# Designing a minibinder against a phage head-tail connector protein

The target is the phage head-tail connector protein from Methanobrevibacter sp.

Target sequence: MSYENIYPVESDIKAMVKLTDDSLTDDLIEVSMKNADNTINNALDEYDLPTYKHGDENIPNVLVTVGNYLAVSDIHQALDGTDDRSTNELGYNEKAMDMLERYIRGQCEQLATTSLKQKSPYAYSKSPSARQLHLR

Starting binder: SNNDNSMLIAVFIFEPKSGKRAPVVIIIIRANGEETRAALMLDKDKSVTYSDEEVTITVERYGDDFKMILIRDGKEYIIIFPSDEPVIIIFN

Folding the sequences together gives this model.
């Protein structure tokens, strides 16, 4: 097995995709999950935030949800050119990307808070440089 | 007095590798220990602003660096800084 998915859950994806014909193949599901994982990890790596791997126990639930929405959106996009299925996308990509942005902002906020506490007079030994200005 | 009005303002930039939106985190710690935190998304060619009754902080790109415009007590401060060097401003 050459790929193991990280964030999306196949059973969730199947329940979310409301297709009544045989267009939903195992290969399409696998590719959509791979694309979702790459999208999430690339977005996190863009800001040097922690990424996750298959089987990690501490994967935030919000990233699982983002993965599911991205995979469902990808499936609908892949099938869109064959009929009127474009109406089934239902804004999943936009919702997923909004959730991912909120997660990234929250992570950056936590990192900044931790970094500020490490830059106190008693905890600067491992911090990146900072400019301190005393103003009146 | 300065003790009653002391304030720490910290501004962090999370520069993206590909030139996308940059998260800007603003942390304000007041004399009573009260903390305010804001995480804003700075688009290219745009600015982000945090404002309350005491301060207005605007951050924008400035060449390869960042420019902060801070307004407090009717005074304006302009600080230019790189993304890898967060700014800590202390009012006493």
């Amino acid at each position: 097995m050459s790929y193991e998915n990280i964030y999306p859950v196949e059973s969730d994806i199947k329940a979310m995709v409301k297709l009544t014909d045989d267009s939903l193949t195992d290969d399409l599901i696998e590719v959509s999950m791979k694309n979702a994982d790459n999208t999430i990890n690339n977005a996190l790596d863009e800001y040097d935030l922690p990424t996750y791997k298959h089987g990690d126990e501490n994967i935030p639930n919000v990233l699982v949800t983002v993965g599911n929405y991205l995979a469902v959106s990808d499936i609908h996009q892949a099938l869109d050119g064959t009929d009127d299925r474009s109406t089934n996308e239902l804004g999943y990509n936009e919702k997923a990307m909004d959730m991912l942005e909120r997660y990234i902002r929250g992570q950056c906020e936590q990192l900044a808070t931790t970094s500020l506490k490490q830059k106190s007079p008693y905890a600067y030994s491992k911090s990146p440089s900072a400019r301190q200005l005393h103003l009146r | 007095s300065n003790n009653d009005n002391s304030m720490l303002i910290a501004v962090f930039i999370f520069e993206p590798k590909s030139g996308k939106r940059a998260p800007v985190v603003i942390i304000i710690i007041r004399a009573n220990g009260e903390e305010t935190r804001a995480a804003l998304m700075l688009d290219k060619d745009k600015s982000v602003t945090y404002s309350d009754e005491e301060v207005t902080i605007t951050v924008e790109r400035y060449g390869d660096d960042f420019k902060m415009i801070l307004i407090r007590d009717g005074k304006e401060y302009i600080i230019i800084f790189p993304s890898d060097e967060p700014v800590i401003i202390i009012f006493n």

All structures and binding outcomes here are computational predictions, and none comes from an assay.

## The binder's sheet and the target's helices

Round 1 makes Phe12Leu + Phe14Arg in the binder's first strand. Phe12 rests on target Ala112, Ser115 and Leu116, and Phe14 on target Cys108, Leu111 and Ala112. Predicted affinity decreases sharply relative to the parent, the best design so far, which is replaced only when a variant improves on it. The binder shifts, Leu12 retains only Ala112, and Arg14 hydrogen-bonds to the target backbone at Tyr47 and Asp48. A charge beside the nonpolar Cys108 and Leu111 may be costly.

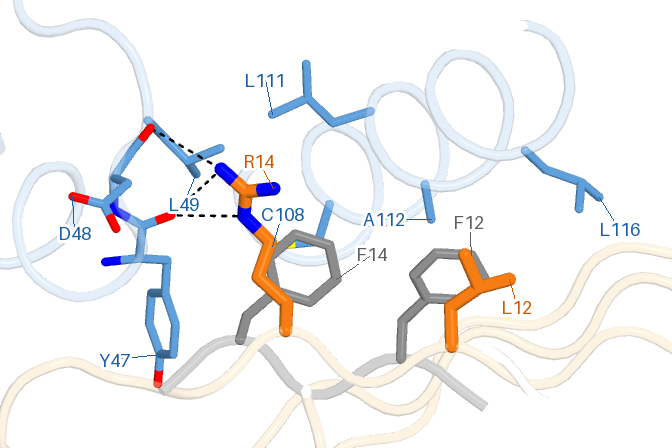
Phe12Leu + Phe14Arg near target Tyr47, Cys108 and Ala112, with old side chains gray, new ones orange and target residues blue. Each close-up shows one of several predicted models, with close polar atoms joined by dashes; the discussion ignores those that don't recur across predictions.

Round 2 tries Arg21His + Ala39Arg. Arg21, in strand 2, forms a salt bridge with target Glu101, while Ala39, in strand 3, touches target Arg105. The result is a large decrease in predicted affinity. His21 lacks the bridge, and Arg39 forms one with target Glu109, which binder Arg37 no longer contacts. Position 39 may have little room for a long side chain.

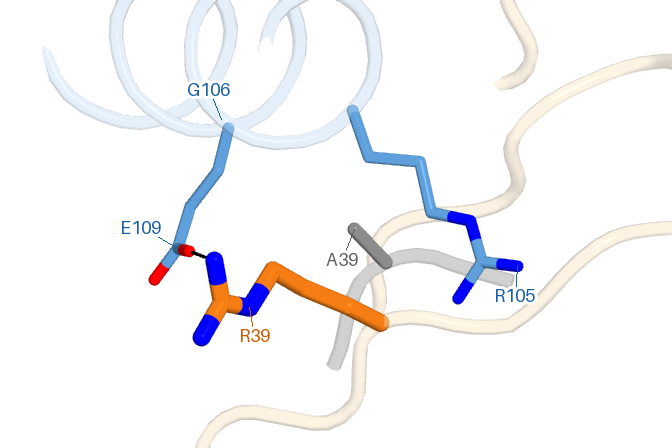
Ala39Arg beside target Arg105 and Glu109.

Round 3 combines Phe12Val + Pro16Phe, replacing the ring on target Ala112, Ser115 and Leu116 and a loop proline against target Glu46 and Tyr47. Predicted affinity decreases steeply. No reliable bound arrangement emerges, so contacts cannot explain the loss.

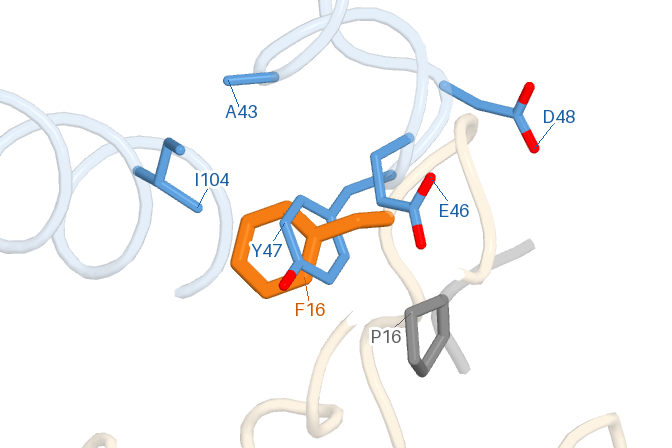
Pro16Phe, overlaid on the parent's pose, near target Glu46 and Tyr47.

Round 4, Phe12Ile + Ala39Gln, replaces the same ring and the methyl group facing target Arg105. Again predicted affinity decreases greatly. The binder's placement is too uncertain to assign a cause.

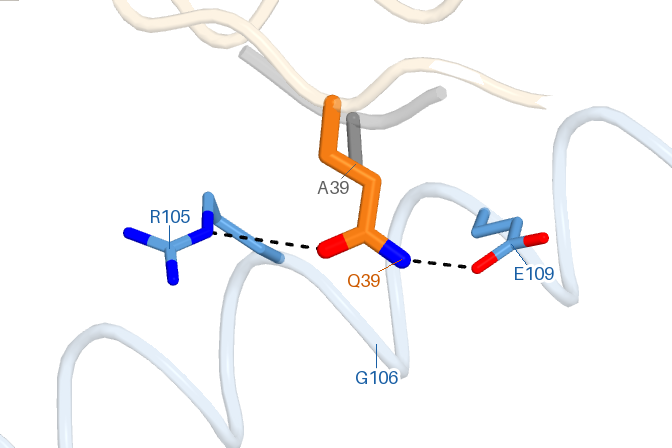
Ala39Gln with target Arg105, Gly106 and Glu109.

## The target's C-terminal tail and the helical face

Round 5 introduces Phe12Trp + Pro86Ile. Phe12 lies on the target helix, while Pro86, in a loop, touches target Ala130 and pairs its backbone with Arg131 in the target's tail. Predicted affinity decreases. Both new residues keep the old partners, and Ile86 adds a backbone bond to target Ser129. Binder Ile89 loses target Leu133, but the contacts offer no clear explanation.

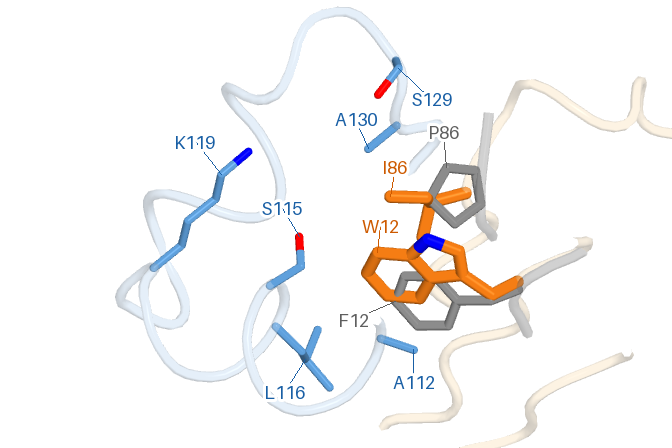
Phe12Trp + Pro86Ile with target Ala112, Leu116, Ser129 and Ala130.

Round 6 makes Phe14Trp + Ile90Met. Phe14 covers target Cys108, Leu111 and Ala112; Ile90, in strand 8, pairs its backbone with target Leu133 and Leu135. Predicted affinity is about unchanged. Trp14 trades Leu111 for target Tyr47, and Met90 meets target Tyr124 as the binder shifts. Several tail contacts vanish, suggesting that they contribute little.

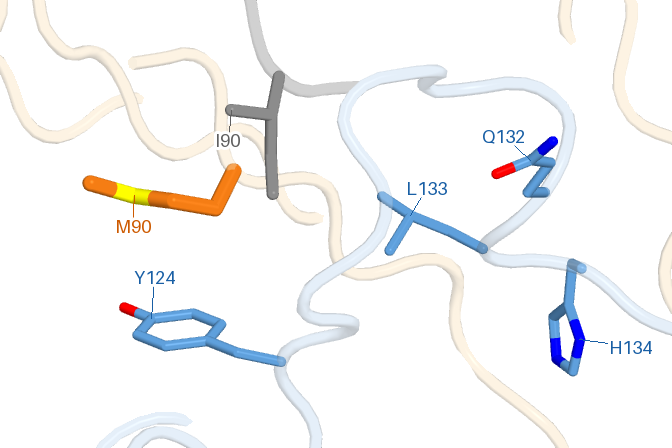
Ile90Met among target Tyr124, Leu133 and His134.

Round 7 tests Lys17Tyr + Glu85Trp, both in loops. Lys17 forms salt bridges with target Asp45 and Asp48, and Glu85 touches target Ala130 and Arg131. A decrease in predicted affinity follows. Tyr17 hydrogen-bonds to Asp48, and Trp85 lies against target His134 and Arg136 in a shifted pose. Removing a positive charge from the acidic patch is a plausible cause.

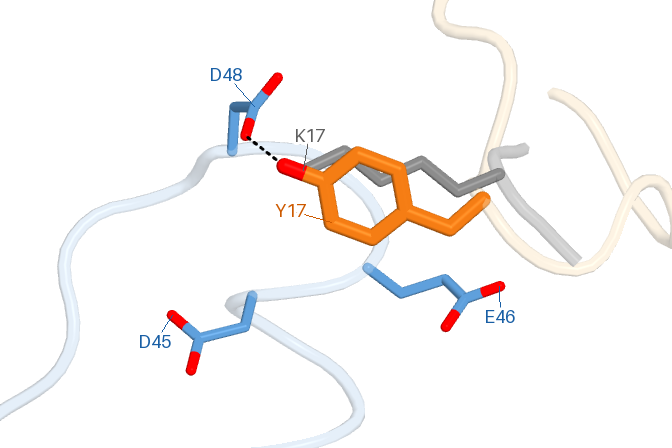
Lys17Tyr facing target Asp45, Glu46 and Asp48.

Round 8 pairs Phe12Val + Ile80Val. Phe12 spans target Ala112, Ser115 and Leu116, and Ile80, in strand 7, bonds through its backbone to target Arg131. Predicted affinity holds roughly steady. Val80 keeps that bond, Val12 reaches only Ala112, and binder Glu35 gains a salt bridge to target Lys117. Valine can thus be tolerated at position 12, which casts suspicion on Pro16Phe in round 3.

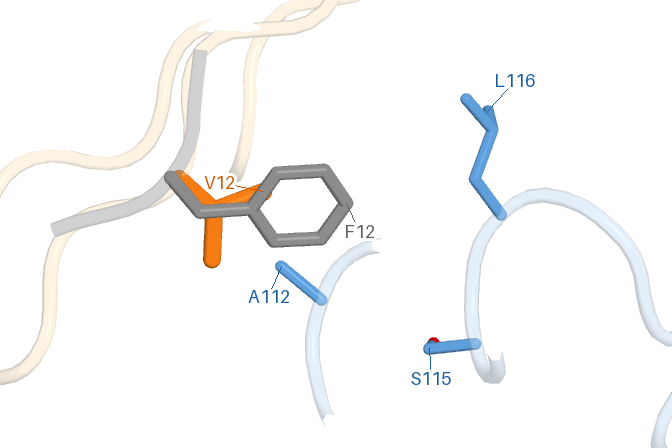
Phe12Val opposite target Ala112, Ser115 and Leu116.

## The rim of the interface

Round 9 makes Ile29Thr + Asn92Pro. Ile29, in strand 2, only grazes target Leu116, as the terminal Asn92 does target His134 and Leu135. There is little change in predicted affinity. Thr29 has no lasting partner and Pro92 just brushes Leu135, so both positions seem peripheral.

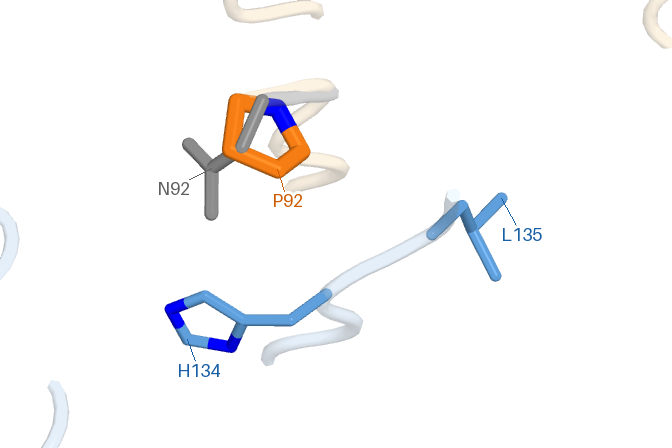
Asn92Pro near target His134 and Leu135.

Round 10 tries Leu8Ala + Ser18Glu. Leu8, in strand 1, touches target Leu116, and the loop residue Ser18 hydrogen-bonds to target Glu46. Predicted affinity stays about level. Ala8 makes almost no contact, while Glu18 retains a backbone bond to Glu46 despite their like charges. That bond may matter more than the side chain does.

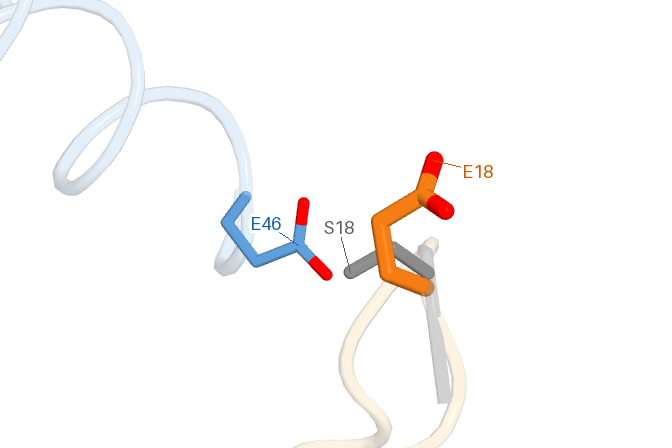
Ser18Glu next to target Glu46.

Round 11, Arg21Asn + Glu85Arg, alters the salt-bridge partner of target Glu101 and the neighbor of target Ala130 and Arg131. Predicted affinity is much the same. Asn21 keeps only a backbone bond to target Tyr47, and a shift puts Arg85 near the like charge of target Arg136. The bridge appears dispensable, making Ala39Arg the likelier problem in round 2.

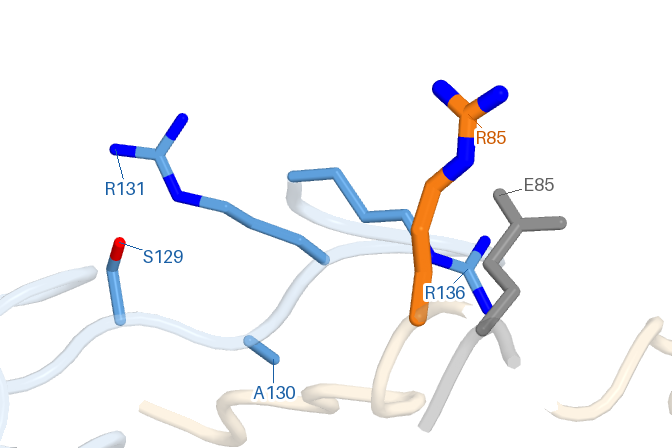
Glu85Arg with target Ala130, Arg131 and Arg136.

## From target Tyr47 along the helix to Leu116

Round 12 introduces Pro23Lys + Arg37Glu. Pro23, in strand 2, sits against target Tyr47 and Cys108, and Arg37, in strand 3, against target Glu109. Predicted affinity decreases sharply. In a shifted pose, Lys23 contacts target Tyr47 and Ile104 and takes over the bridge to target Glu101. Glu37 hydrogen-bonds to target Thr113 but lies near Glu109, where repulsion probably hurts.

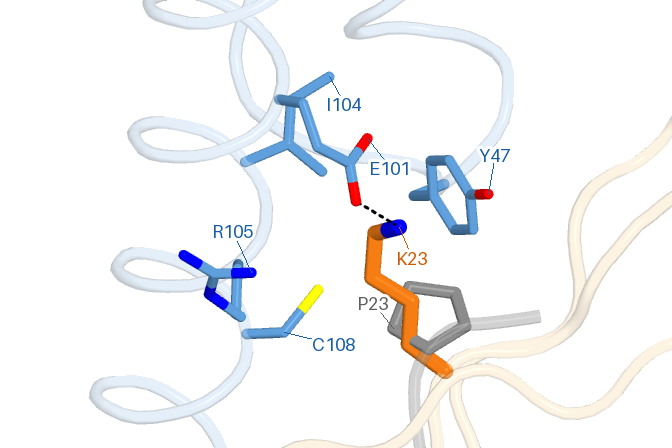
Pro23Lys among target Tyr47, Glu101 and Ile104.

Round 13 makes Leu8Arg + Pro23Arg, replacing the leucine on target Leu116 and the proline on target Tyr47 and Cys108. Predicted affinity barely moves. The binder shifts, Arg8 skims the surface, and Arg23 finds the same partners as Lys23 did. A positive charge seems acceptable here, which points toward Arg37Glu as the liability in round 12.

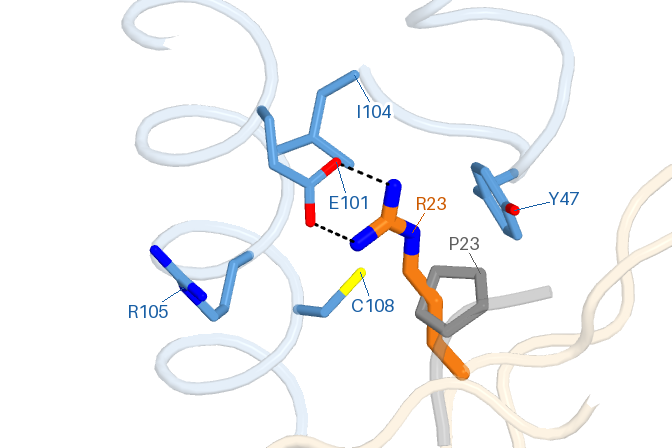
Pro23Arg among target Tyr47, Glu101 and Ile104.

Round 14 tests Phe12Tyr + Phe91Ile. Phe12 contacts target Ala112, Ser115 and Leu116, and Phe91, in strand 8, target Leu135 and Arg136. Predicted affinity increases, and this variant becomes the parent. Tyr12 preserves the ring's packing and adds hydrogen bonds to Ser115 and the Leu116 backbone. The binder shifts, Ile91 has no stable partner, and other tail contacts lapse. The new hydroxyl is a plausible contributor, although neither substitution is tested alone.

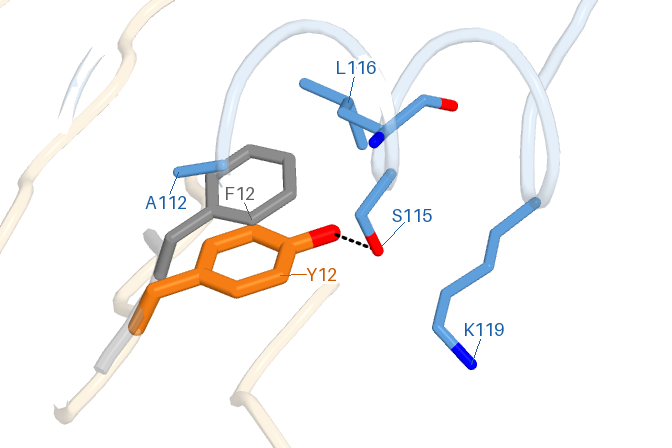
Phe12Tyr against target Ala112, Ser115 and Leu116.

Round 15 applies Asn2Ile + Ala39Gly to the new parent. Asn2, near the binder's N-terminus, grazes target Ser129 and Gln132, while Ala39 both touches and backbone-bonds to target Arg105. Predicted affinity decreases. Ile2 only brushes target Arg136, and Gly39 bonds to target Glu109 instead of Arg105. Glycine gives up the methyl packing and may also loosen the strand.

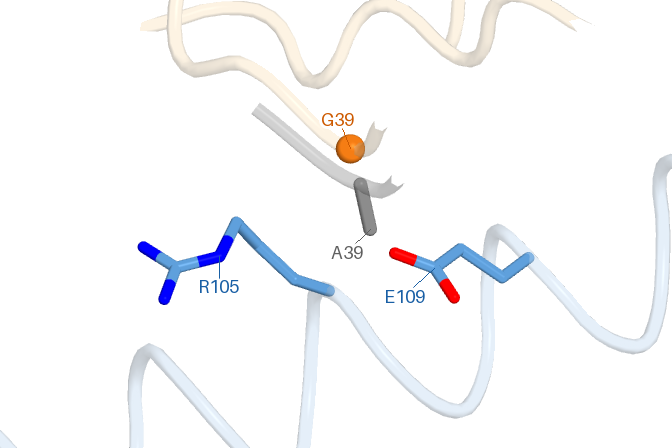
Ala39Gly beside target Arg105 and Glu109.

Round 16 combines Pro16Gly + Pro23Val. Pro16 lies against target Glu46 and Tyr47, and Pro23 against target Tyr47 and Cys108. Predicted affinity increases, so both substitutions join the parent. The pose adjusts, Gly16 makes only faint contact, and Val23 adds target Arg105 to the proline's partners. Valine suits a strand, and glycine may let the loop relax, but their effects cannot be separated.

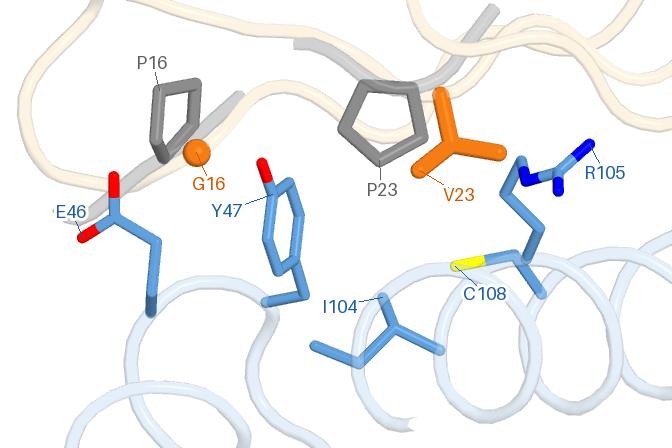
Pro16Gly + Pro23Val around target Glu46, Tyr47, Arg105 and Cys108.

Round 17 makes Val25Tyr + Ile27Met in strand 2. Val25 covers target Cys108, Glu109 and Ala112, and Ile27 covers target Ala112 and Leu116. The decrease in predicted affinity is large. As the binder shifts, Tyr25 loses Cys108 and Met27 loses Ala112. Longer side chains probably disturb the close fit of sheet against helix.

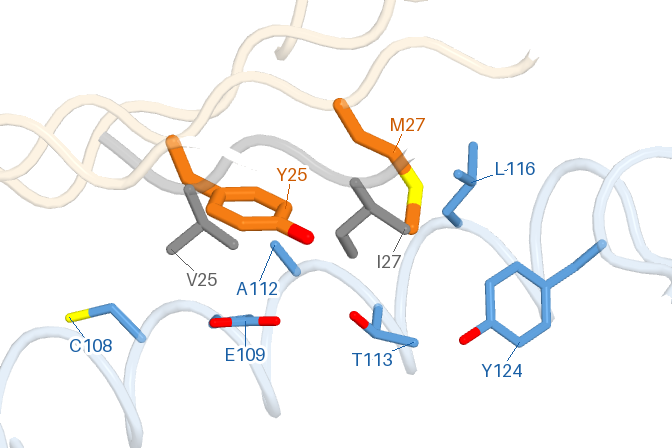
Val25Tyr + Ile27Met along target Cys108, Glu109, Ala112 and Leu116.

## The whole interface

The best design comes from round 16 and carries Phe12Tyr + Pro16Gly + Pro23Val + Phe91Ile. Its interface is confidently modelled, and its predicted affinity is far above that of the starting binder.

Final binder: SNNDNSMLIAVYIFEGKSGKRAVVVIIIIRANGEETRAALMLDKDKSVTYSDEEVTITVERYGDDFKMILIRDGKEYIIIFPSDEPVIIIIN

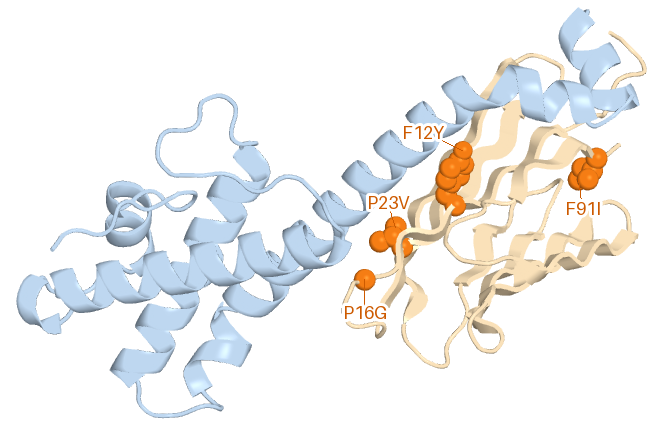
The final complex, with the target pale blue, the binder pale orange and side chains that differ from the start as orange spheres.

The predictions favor a mostly nonpolar sheet laid along the target helix from Arg105 to Leu116. On the binder, that means an aromatic ring at 14, a tyrosine that both packs and hydrogen-bonds at 12, compact branched residues at 23, 25 and 27, and alanine at 39. They also favor lysine at 17 for target Asp45 and Asp48, and glycine at 16 together with valine at 23. Contacts with the end of the target's tail appear expendable.

Because every round changes two residues, the cautions are inferences. The predictions argue against charge at binder position 14, a bulky ring at 16, longer side chains at 25 and 27, an acid at 37 beside target Glu109, and either enlarging or removing the methyl group at 39.